Client: The target is a polymerase beta nucleotidyltransferase domain-containing protein from Bacillota.

Target sequence: MNFGLKDEDLDELNNLFGRYPEVEKVIIFGSRAMGNYKKGSDVDLAITGKEVTQETINQINYWLNEESSMPYFFDVIQYEQISNESLKQHIEENGYSLPLY

Starting nanobody, numbered sequentially along its chain: QVQLVESGGGLVRTGGSLRLSCAASGSISSLTKMKWYRQAPGLQREWIATINVLGRTYYASSVEGRFTGSRENEETVYLYLNNLEPEDTAVYYCEVRDIVTGESYWGQGTQVTVSS

Backbone model:
């Protein structure tokens, strides 16, 4: 399952997250994980890690949306910051962990 | 069925400020994003801001630093437009996007006109 992303996009994501050893898991969620995404759907990612900071999140969002040539809008959130139980449940039940190298 | 109504547009001088609001008339899921767009005459609709499910706001570079989005509650968002320029003249639209279903709901838009 590629979530409407190209293999090159998944490779680029893997390379980026590999620069952040504090990132333990990257989970794609939302309509791309459900398989019902639209052409303009965001790429919704949740990351986990005890050493992940707000700066980690800021840097990853900046790079993906401002520096990358990938034609998507990325919305990267920290799983540990989620207080909405419905969102946690959606991610836990329907999210897919992206492989990290 | 959700209906969105944008308001707060108007005529303002260069350098002025406005507050736009977008209000839903029905129940919407807490698993939604609110997005702002604008469309100037003769141009394609331009994305300008997203307020995500955590309430974090991302901006297009053309408006970053001048516009501020916030979500008041599940049904209402604001967009504060500061230091307006004639190039900001457009109809401003809001969109609610359900992150699970991918469904989108749009408002009719509110006109912003910036005079010199």
């Amino acid at each position: 399952m590629n979530f409407g992303l190209k293999d090159e996009d998944l490779d680029e994501l893997n390379n980026l997250f590999g620069r952040y050893p504090e990132v333990e898991k990257v989970i794609i969620f939302g309509s791309r994980a459900m398989g019902n995404y639209k052409k303009g759907s965001d790429v919704d990612l949740a990351i986990t890690g005890k050493e992940v900071t707000q700066e980690t999140i800021n840097q990853i969002n900046y790079w993906l949306n401002e520096e990358s040539s990938m034609p998507y809008f990325f919305d990267v959130i920290q799983y540990e910051q989620i207080s909405n139980e419905s969102l946690k449940q959606h991610i836990e039940e329907n999210g897919y962990s992206l492989p990290l190298y | 069925q959700v209906q969105l109504v944008e308001s707060g547009g108007g005529l303002v001088r260069t350098g002025g400020s406005l507050r736009l609001s977008c209000a839903a008339s029905g129940s919407i899921s807490s698993l939604t994003k609110m997005k702002w767009y604008r469309q100037a005459p003769g141009l394609q609709r331009e994305w300008i801001a997203t307020i995500n499910v955590l309430g974090r706001t991302y901006y297009a570079s053309s408006v970053e630093g001048r516009f501020t989005g916030s979500r008041e509650n599940e049904e209402t968002v604001y967009l504060y437009l500061n230091n307006l320029e004639p190039e900001d003249t457009a109809v401003y639209y809001c969109e609610v996007r359900d992150i699970v279903t991918g469904e989108s709901y749009w408002g009719q838009g509110t006109q912003v006109t910036v005079s010199s």

Consultant: All the structures and outcomes here are computed predictions, and none comes from a laboratory measurement.

Client: Is predicted binding preserved, improved or reduced following N52S and T101Y in the nanobody?

Consultant: Reduced, so the starting sequence remains the working design. Binder N52, in CDR2, hydrogen-bonds to and rests against target D75, while T101 in CDR3 only grazes target S31, N36 and K38. The candidate has no reliable bound structure. Serine may be too short to reach D75, or tyrosine too bulky for its site.

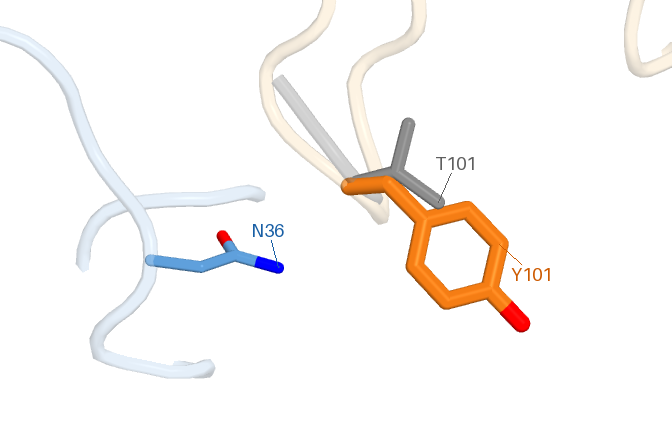
T101Y near target N36, with the old side chain gray, the new one orange and the target's residues blue. Throughout, dashed lines are the polar contacts of just the one model drawn; the text goes by what most predictions agree on, which may be fewer bonds.

Client: Do I28L, S30E and E103D strengthen predicted binding?

Consultant: No, it stays about the same, and they are not adopted. In CDR1, position 28 has no lasting contact either way, and S30E trades a hydrogen bond to target N84 for one to S86. In CDR3, D103 forms a salt bridge with target K38, which E103 hardly touches. Binder S61 also gains a hydrogen bond to target E66, while binder K33 loses packing against target D75. New contacts need not add up to a gain.

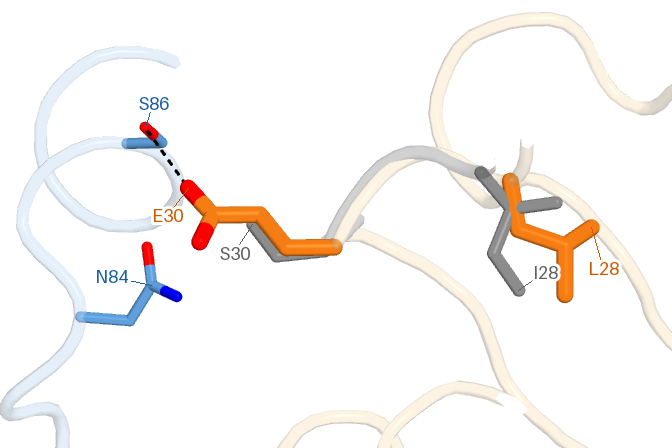
S30E and I28L, with target N84 and S86.

Client: How would you sort N52L with R97S and T101I: stronger binder, weaker binder or no change?

Consultant: A much weaker binder is predicted, with no dependable placement on the target. Leucine cannot make N52's hydrogen bond to target D75. Binder R97, in CDR3, forms a salt bridge with target D42 and a hydrogen bond to the G40 backbone, and serine has neither its charge nor its reach. Removing partners for two aspartates is a plausible cause, though T101I may contribute.

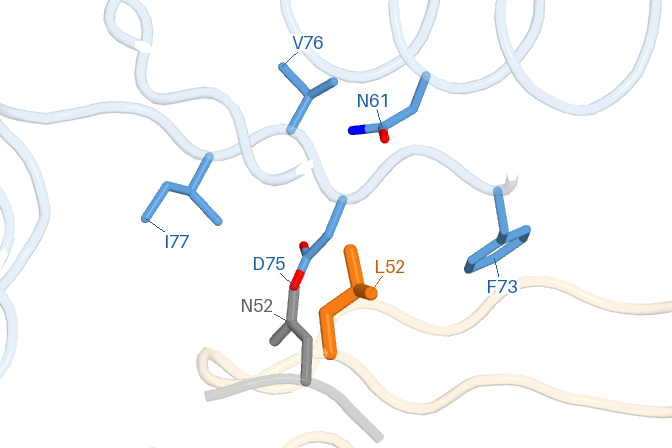
N52L, with target N61, F73, D75, V76 and I77.

Client: Do I28L, D98E and E103D disrupt association with the target?

Consultant: No, association is predicted to improve, and this becomes the working design. Binder D103 again pairs with target K38, and binder T101 gains a backbone hydrogen bond to that lysine, while S30 loses its bond to target N84. Positions 28 and 98 make no stable contact before or after. The earlier candidate with I28L and E103D brings no gain, so the salt bridge is not the whole explanation. E98 might help indirectly by shaping CDR3.

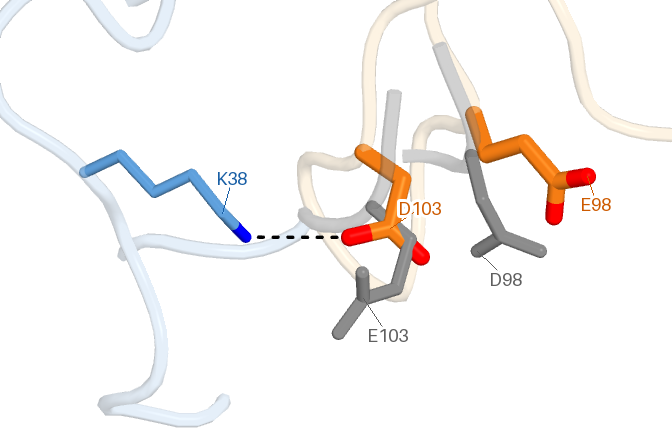
E103D and D98E, with target K38.

Client: Is a candidate with S30E, V53I and T101S expected to keep, gain or lose binding?

Consultant: It is expected to keep it, and the working design stands. Binder E30 hydrogen-bonds to target S86, and the larger I53 in CDR2 reaches target I77 as well as L87. S101, however, lacks the backbone bond that T101 makes to target K38. These small changes may cancel out.

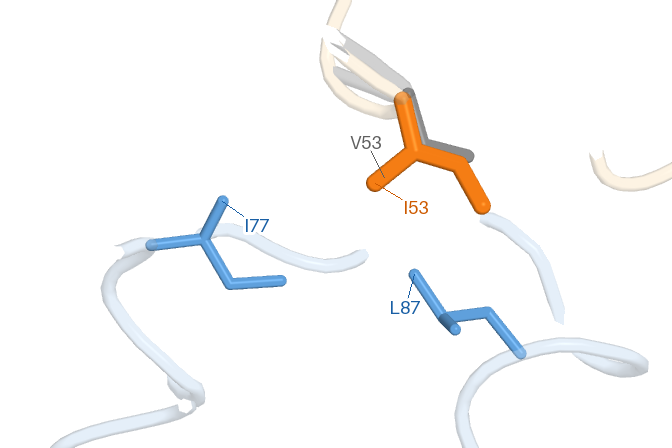
V53I, with target I77 and L87.

Client: If we introduce S30K, K35R and G102E, should we expect the binder to improve?

Consultant: No, expect a decline. In the working design, K35 in CDR1 forms a salt bridge with target D42, while S30 and G102 only brush the target. Arginine keeps the charge but changes its geometry, and glutamate adds bulk and negative charge where CDR3 has a flexible glycine. Either might fit poorly, but the modelled complex is too uncertain to tell.

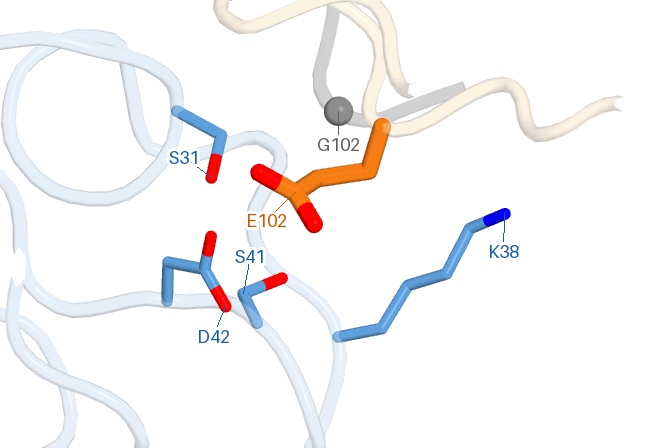
G102E, with target S31, K38, S41 and D42.

Client: Is binding preserved, improved or reduced following S30E, T57V and T101S?

Consultant: Improved, in the prediction, and all three join the working design. Where binder S30 scarcely reaches target N84 and S86, the longer glutamate hydrogen-bonds to both. S101 keeps the backbone bond to target K38 this time, and position 57 in CDR2 has no steady contact. The new bonds may help, but S30E and T101S give no gain alongside V53I, so the credit belongs to the combination.

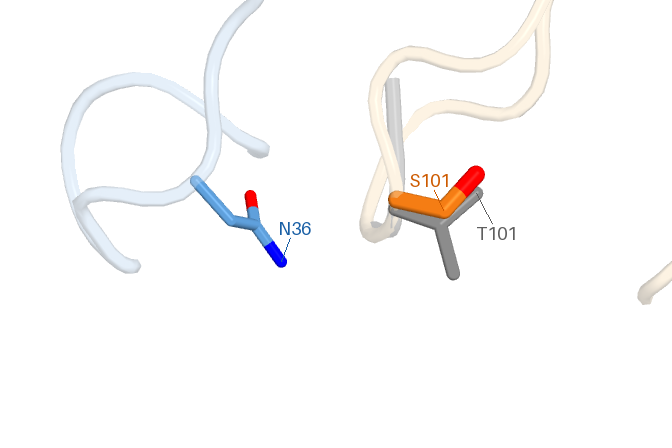
T101S, with target N36.

Client: Do L54Y, R56Q and Y58D, all in CDR2, strengthen binding?

Consultant: No, predicted binding gets much weaker. Y54 keeps leucine's contact with target I77 but loses I82, and Q56 gives up hydrogen bonds to target Q54 and Q81. D58 loses tyrosine's hold on target N61 and puts a negative charge near target D75. Repulsion there could explain why binder N52 also lets go of D75.

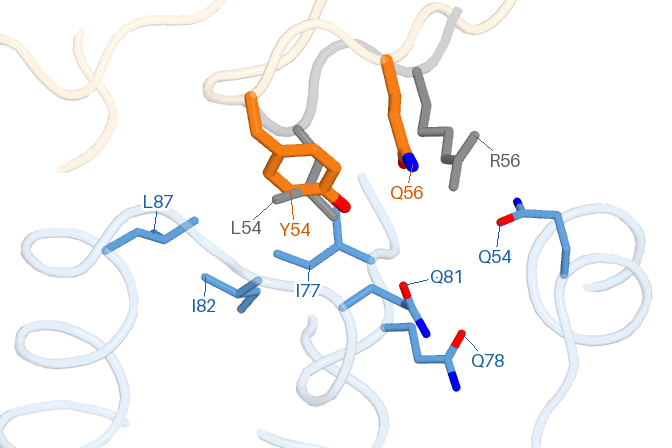
L54Y and R56Q, with target Q54, I77, Q81 and I82.

Client: Where does K33G with R56Q and V100H belong: stronger, weaker or unchanged?

Consultant: Far weaker by prediction, with no trustworthy bound arrangement. Binder K33, in CDR1, forms salt bridges with target D42, D44 and D75, and glycine leaves that acidic cluster without this partner. Binder V100, in CDR3, nestles against target M34 and H90, where a larger, more polar histidine may not fit. I suspect the lysine most, though its effect is not isolated.

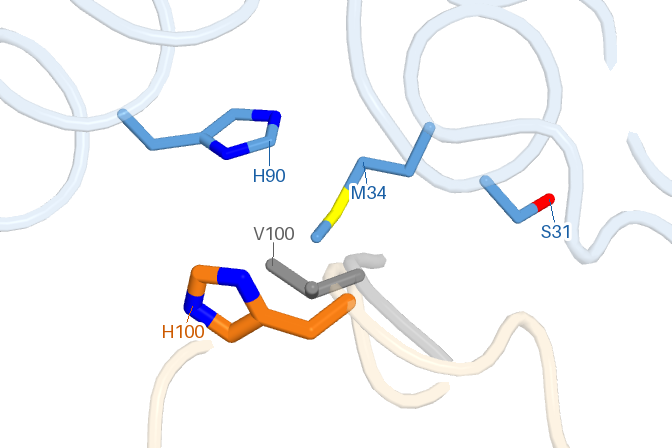
V100H, with target S31, M34 and H90.

Client: Do V53I, R97K and V100A disrupt association?

Consultant: Yes, modelled association is badly disrupted. K97 still touches target D42 but lacks arginine's salt bridge and its bond to the target G40 backbone, so charge alone seems insufficient. A100 keeps the backbone bond to target N36 but no longer reaches target M34 and H90. I53 again adds contact with target I77 and is tolerated in an earlier candidate, which points toward the CDR3 substitutions.

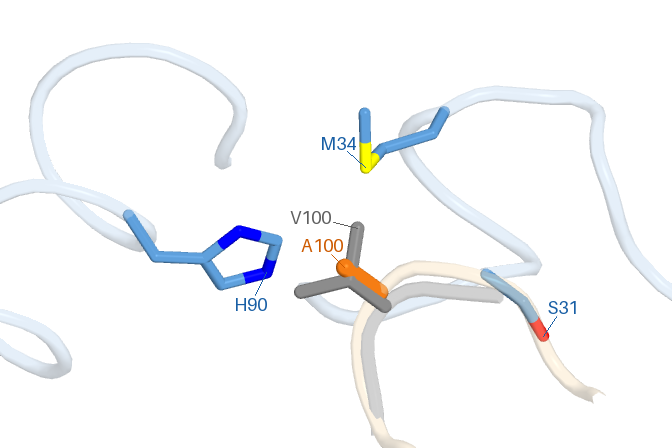
V100A, with target S31, M34 and H90.

Client: Would you expect R56N with V57T to keep, gain or lose binding?

Consultant: It is predicted to keep it, and the working design is unchanged. N56 loses arginine's hydrogen bonds to target Q54 and Q81, and position 57 still has no lasting contact. Those bonds therefore look dispensable, and V57 does not appear essential either.

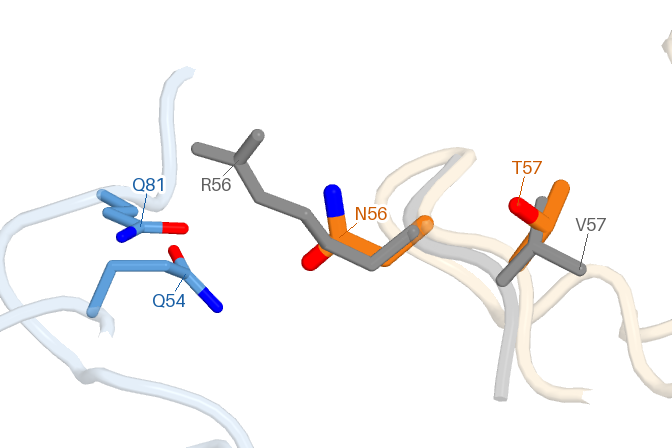
R56N and V57T, with target Q54 and Q81.

Client: If we introduce M34F and L54M into the binder, should we expect improvement?

Consultant: Yes, a large improvement is expected, and both enter the working design. M54 keeps leucine's packing against target I77 and I82 and adds Q81, perhaps because a longer, flexible side chain follows this surface better. Binder position 34, in CDR1, makes no stable target contact with either residue, but phenylalanine could adjust the loops from within. Elsewhere, binder E30, T50 and R56 gain packing against target S86, F73 and N61 respectively, while hydrogen bonds to target N84 and E66 disappear. Neither substitution can be credited alone.

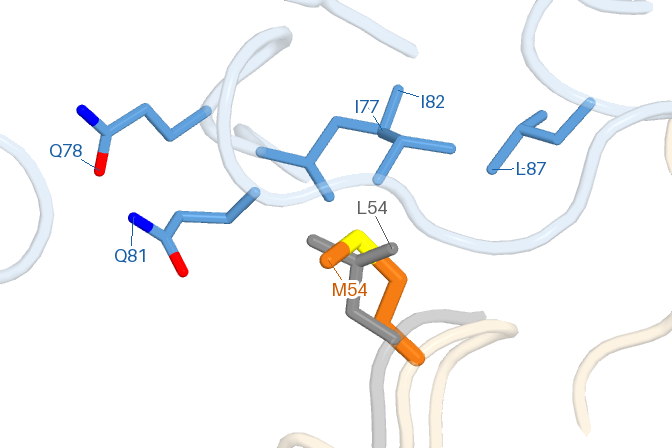
L54M, with target I77, Q78, Q81, I82 and L87.

Client: Following K35H, R56L and G102W, is binding preserved, improved or reduced?

Consultant: Greatly reduced, the prediction says, and no credible complex emerges. Histidine, being mostly neutral, is a poor replacement in K35's salt bridge with target D42, and leucine cannot make R56's current hydrogen bond to target N58. Binder G102 now lies close enough for a backbone bond to target K38, so tryptophan may crowd that loop.

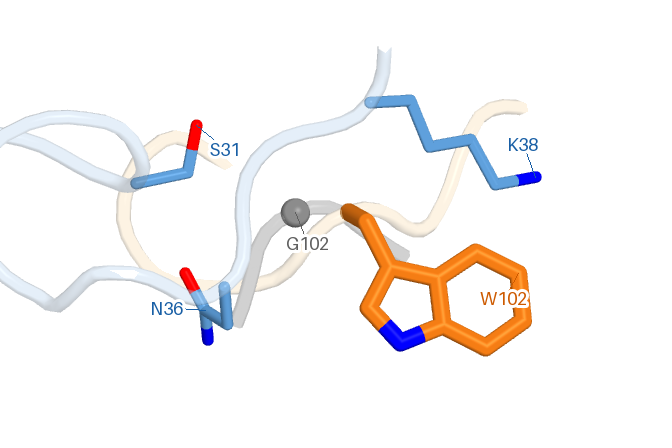
G102W, with target S31, N36 and K38.

Client: Do E30K and Y58W strengthen binding?

Consultant: No, computed binding gets far weaker. K30 loses glutamate's hydrogen bond and packing with target S86. W58 still lies against target N61, F73 and D75, but lacks tyrosine's hydrogen bonds to N61, D75 and the V76 backbone. An aromatic ring alone may not suffice here, although the charge reversal at binder position 30 could share the blame.

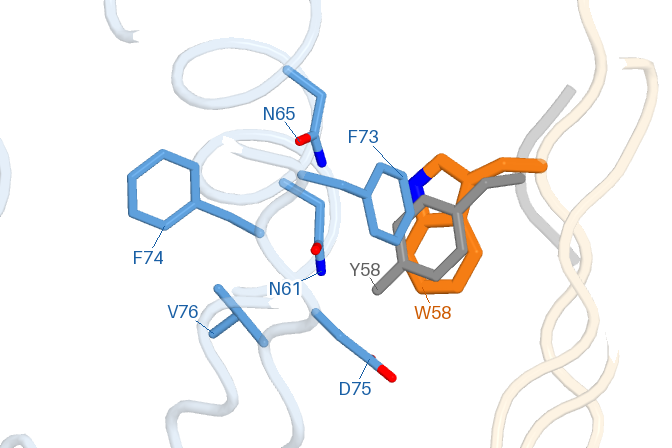
Y58W, with target N61, F73, D75 and V76.

Client: Which bin fits E30H with R56Q and Y58G: stronger binder, weaker binder or no change?

Consultant: A much weaker binder, as modelled. H30 loses target S86, Q56 only skims the surface, and glycine removes all of Y58's packing and hydrogen bonds. Since binder position 56 tolerates asparagine, the losses at 58 and 30 are the likelier causes.

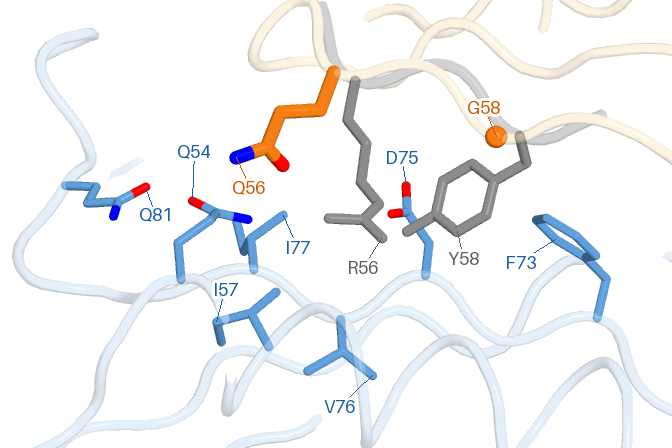
Y58G and R56Q, with target Q54, F73, D75, V76 and Q81.

Client: Do E30S and T50R disrupt association?

Consultant: Yes, severe disruption is predicted. R50, in CDR2, keeps threonine's contact with target F73 and adds a salt bridge to D75 and a hydrogen bond to N61. But binder Y58 loses its own F73 packing and D75 bond, and S30 hardly reaches target S86. Arginine may be intruding on an aspartate that already has partners, though its effect cannot be separated from the loss of E30.

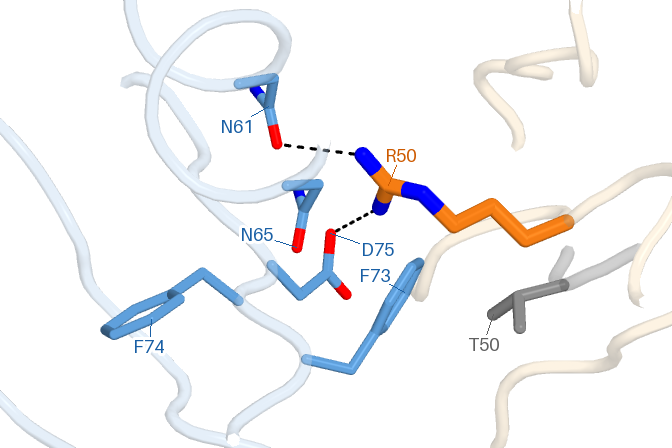
T50R, with target N61, N65, F73, F74 and D75.

Client: Is the candidate with T50L, R56D and G102S likely to keep, gain or lose binding?

Consultant: It is expected to keep it, so the working design stays. L50 packs against target D75 as well as F73. S102 replaces glycine's backbone bond to target K38 with a bond to the N36 backbone and packing against Y37 and K38. These gains may offset D56 losing target N58 and N61, and binder Y58 shifting from target F73 and D75 toward N58. Such a shift is evidently not always costly.

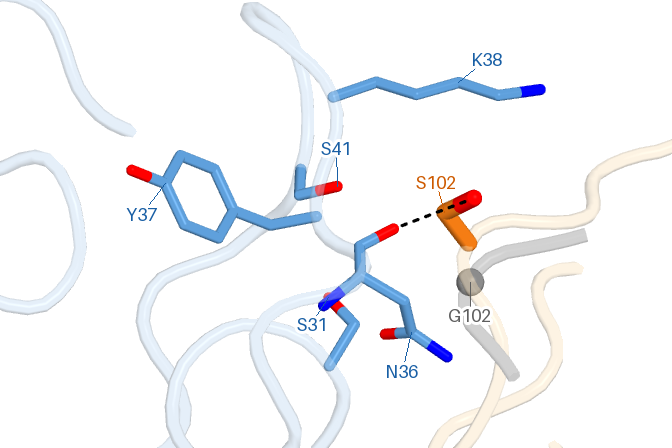
G102S, with target N36, Y37 and K38.

Client: Should we expect improvement from L31Y, N52Q and G102S?

Consultant: No, expect a steep decline, with no reliable structure to inspect. Binder L31, in CDR1, sits against target S86 and L87, where tyrosine may be too large. Glutamine keeps N52's amide, but its extra length could misplace the bond to target D75. G102S is tolerated in the previous candidate, making it a less likely cause.

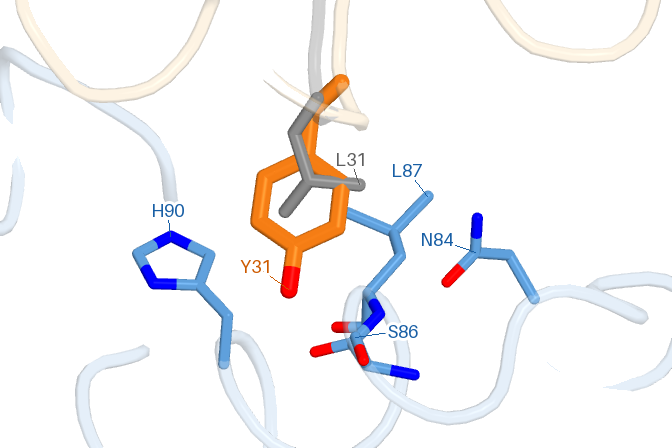
L31Y, with target N84, S86, L87 and H90.

Client: Is binding preserved, improved or reduced with T50P, Y58L and S101L?

Consultant: Predicted binding is sharply reduced. P50 still touches target F73, and position 101 remains marginal. L58 packs against target N65 and F73 but makes none of tyrosine's hydrogen bonds, and binder N52 loses target D75 too. The polar network around D75 seems to come apart, possibly helped by proline distorting the binder's backbone.

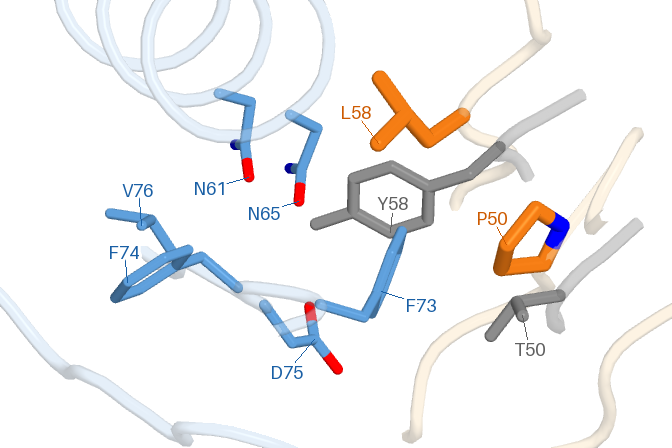
Y58L and T50P, with target N61, N65, F73, D75 and V76.

Client: Which design is best overall?

Consultant: The working design carrying I28L, S30E, M34F, L54M, T57V, D98E, T101S and E103D. It is predicted to bind far better than the start, and its interface is modelled with confidence.

Its sequence: QVQLVESGGGLVRTGGSLRLSCAASGSLSELTKFKWYRQAPGLQREWIATINVMGRVYYASSVEGRFTGSRENEETVYLYLNNLEPEDTAVYYCEVREIVSGDSYWGQGTQVTVSS

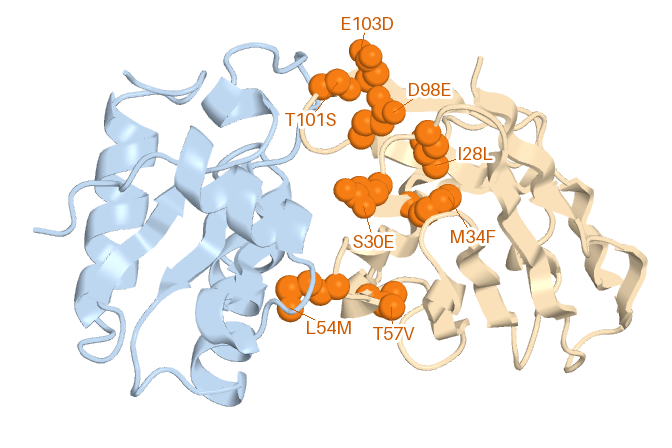
The whole final complex, with the target pale blue, the binder pale orange and the side chains that differ from the start as orange spheres.

Client: What does this target want from a binder?

Consultant: The predictions favor positive side chains facing the target's acidic D42, D44 and D75, supplied by binder K33, K35 and R97. They also favor a short amide at binder 52 and tyrosine at 58, which both hydrogen-bond to target D75.

Around that polar center, they favor well-fitted hydrophobic contacts: binder L31 and V53 on target L87, M54 on target I77 and I82, framework W47 on target F73, I99 on target F29, and V100 on target M34 and H90. Acidic residues suit the edges, with binder E30 at target S86 and D103 at target K38. Binder position 56 is forgiving, and isoleucine at 53, leucine at 50 and serine at 102 appear tolerable.

The predictions disfavor removing the basic residues or E30, replacing N52 or Y58, shrinking V100, and placing arginine at 50 or large side chains at 31 or 102. Even candidates that exchange lysine and arginine fare worse. Every candidate combines substitutions, so each single-position preference is an inference.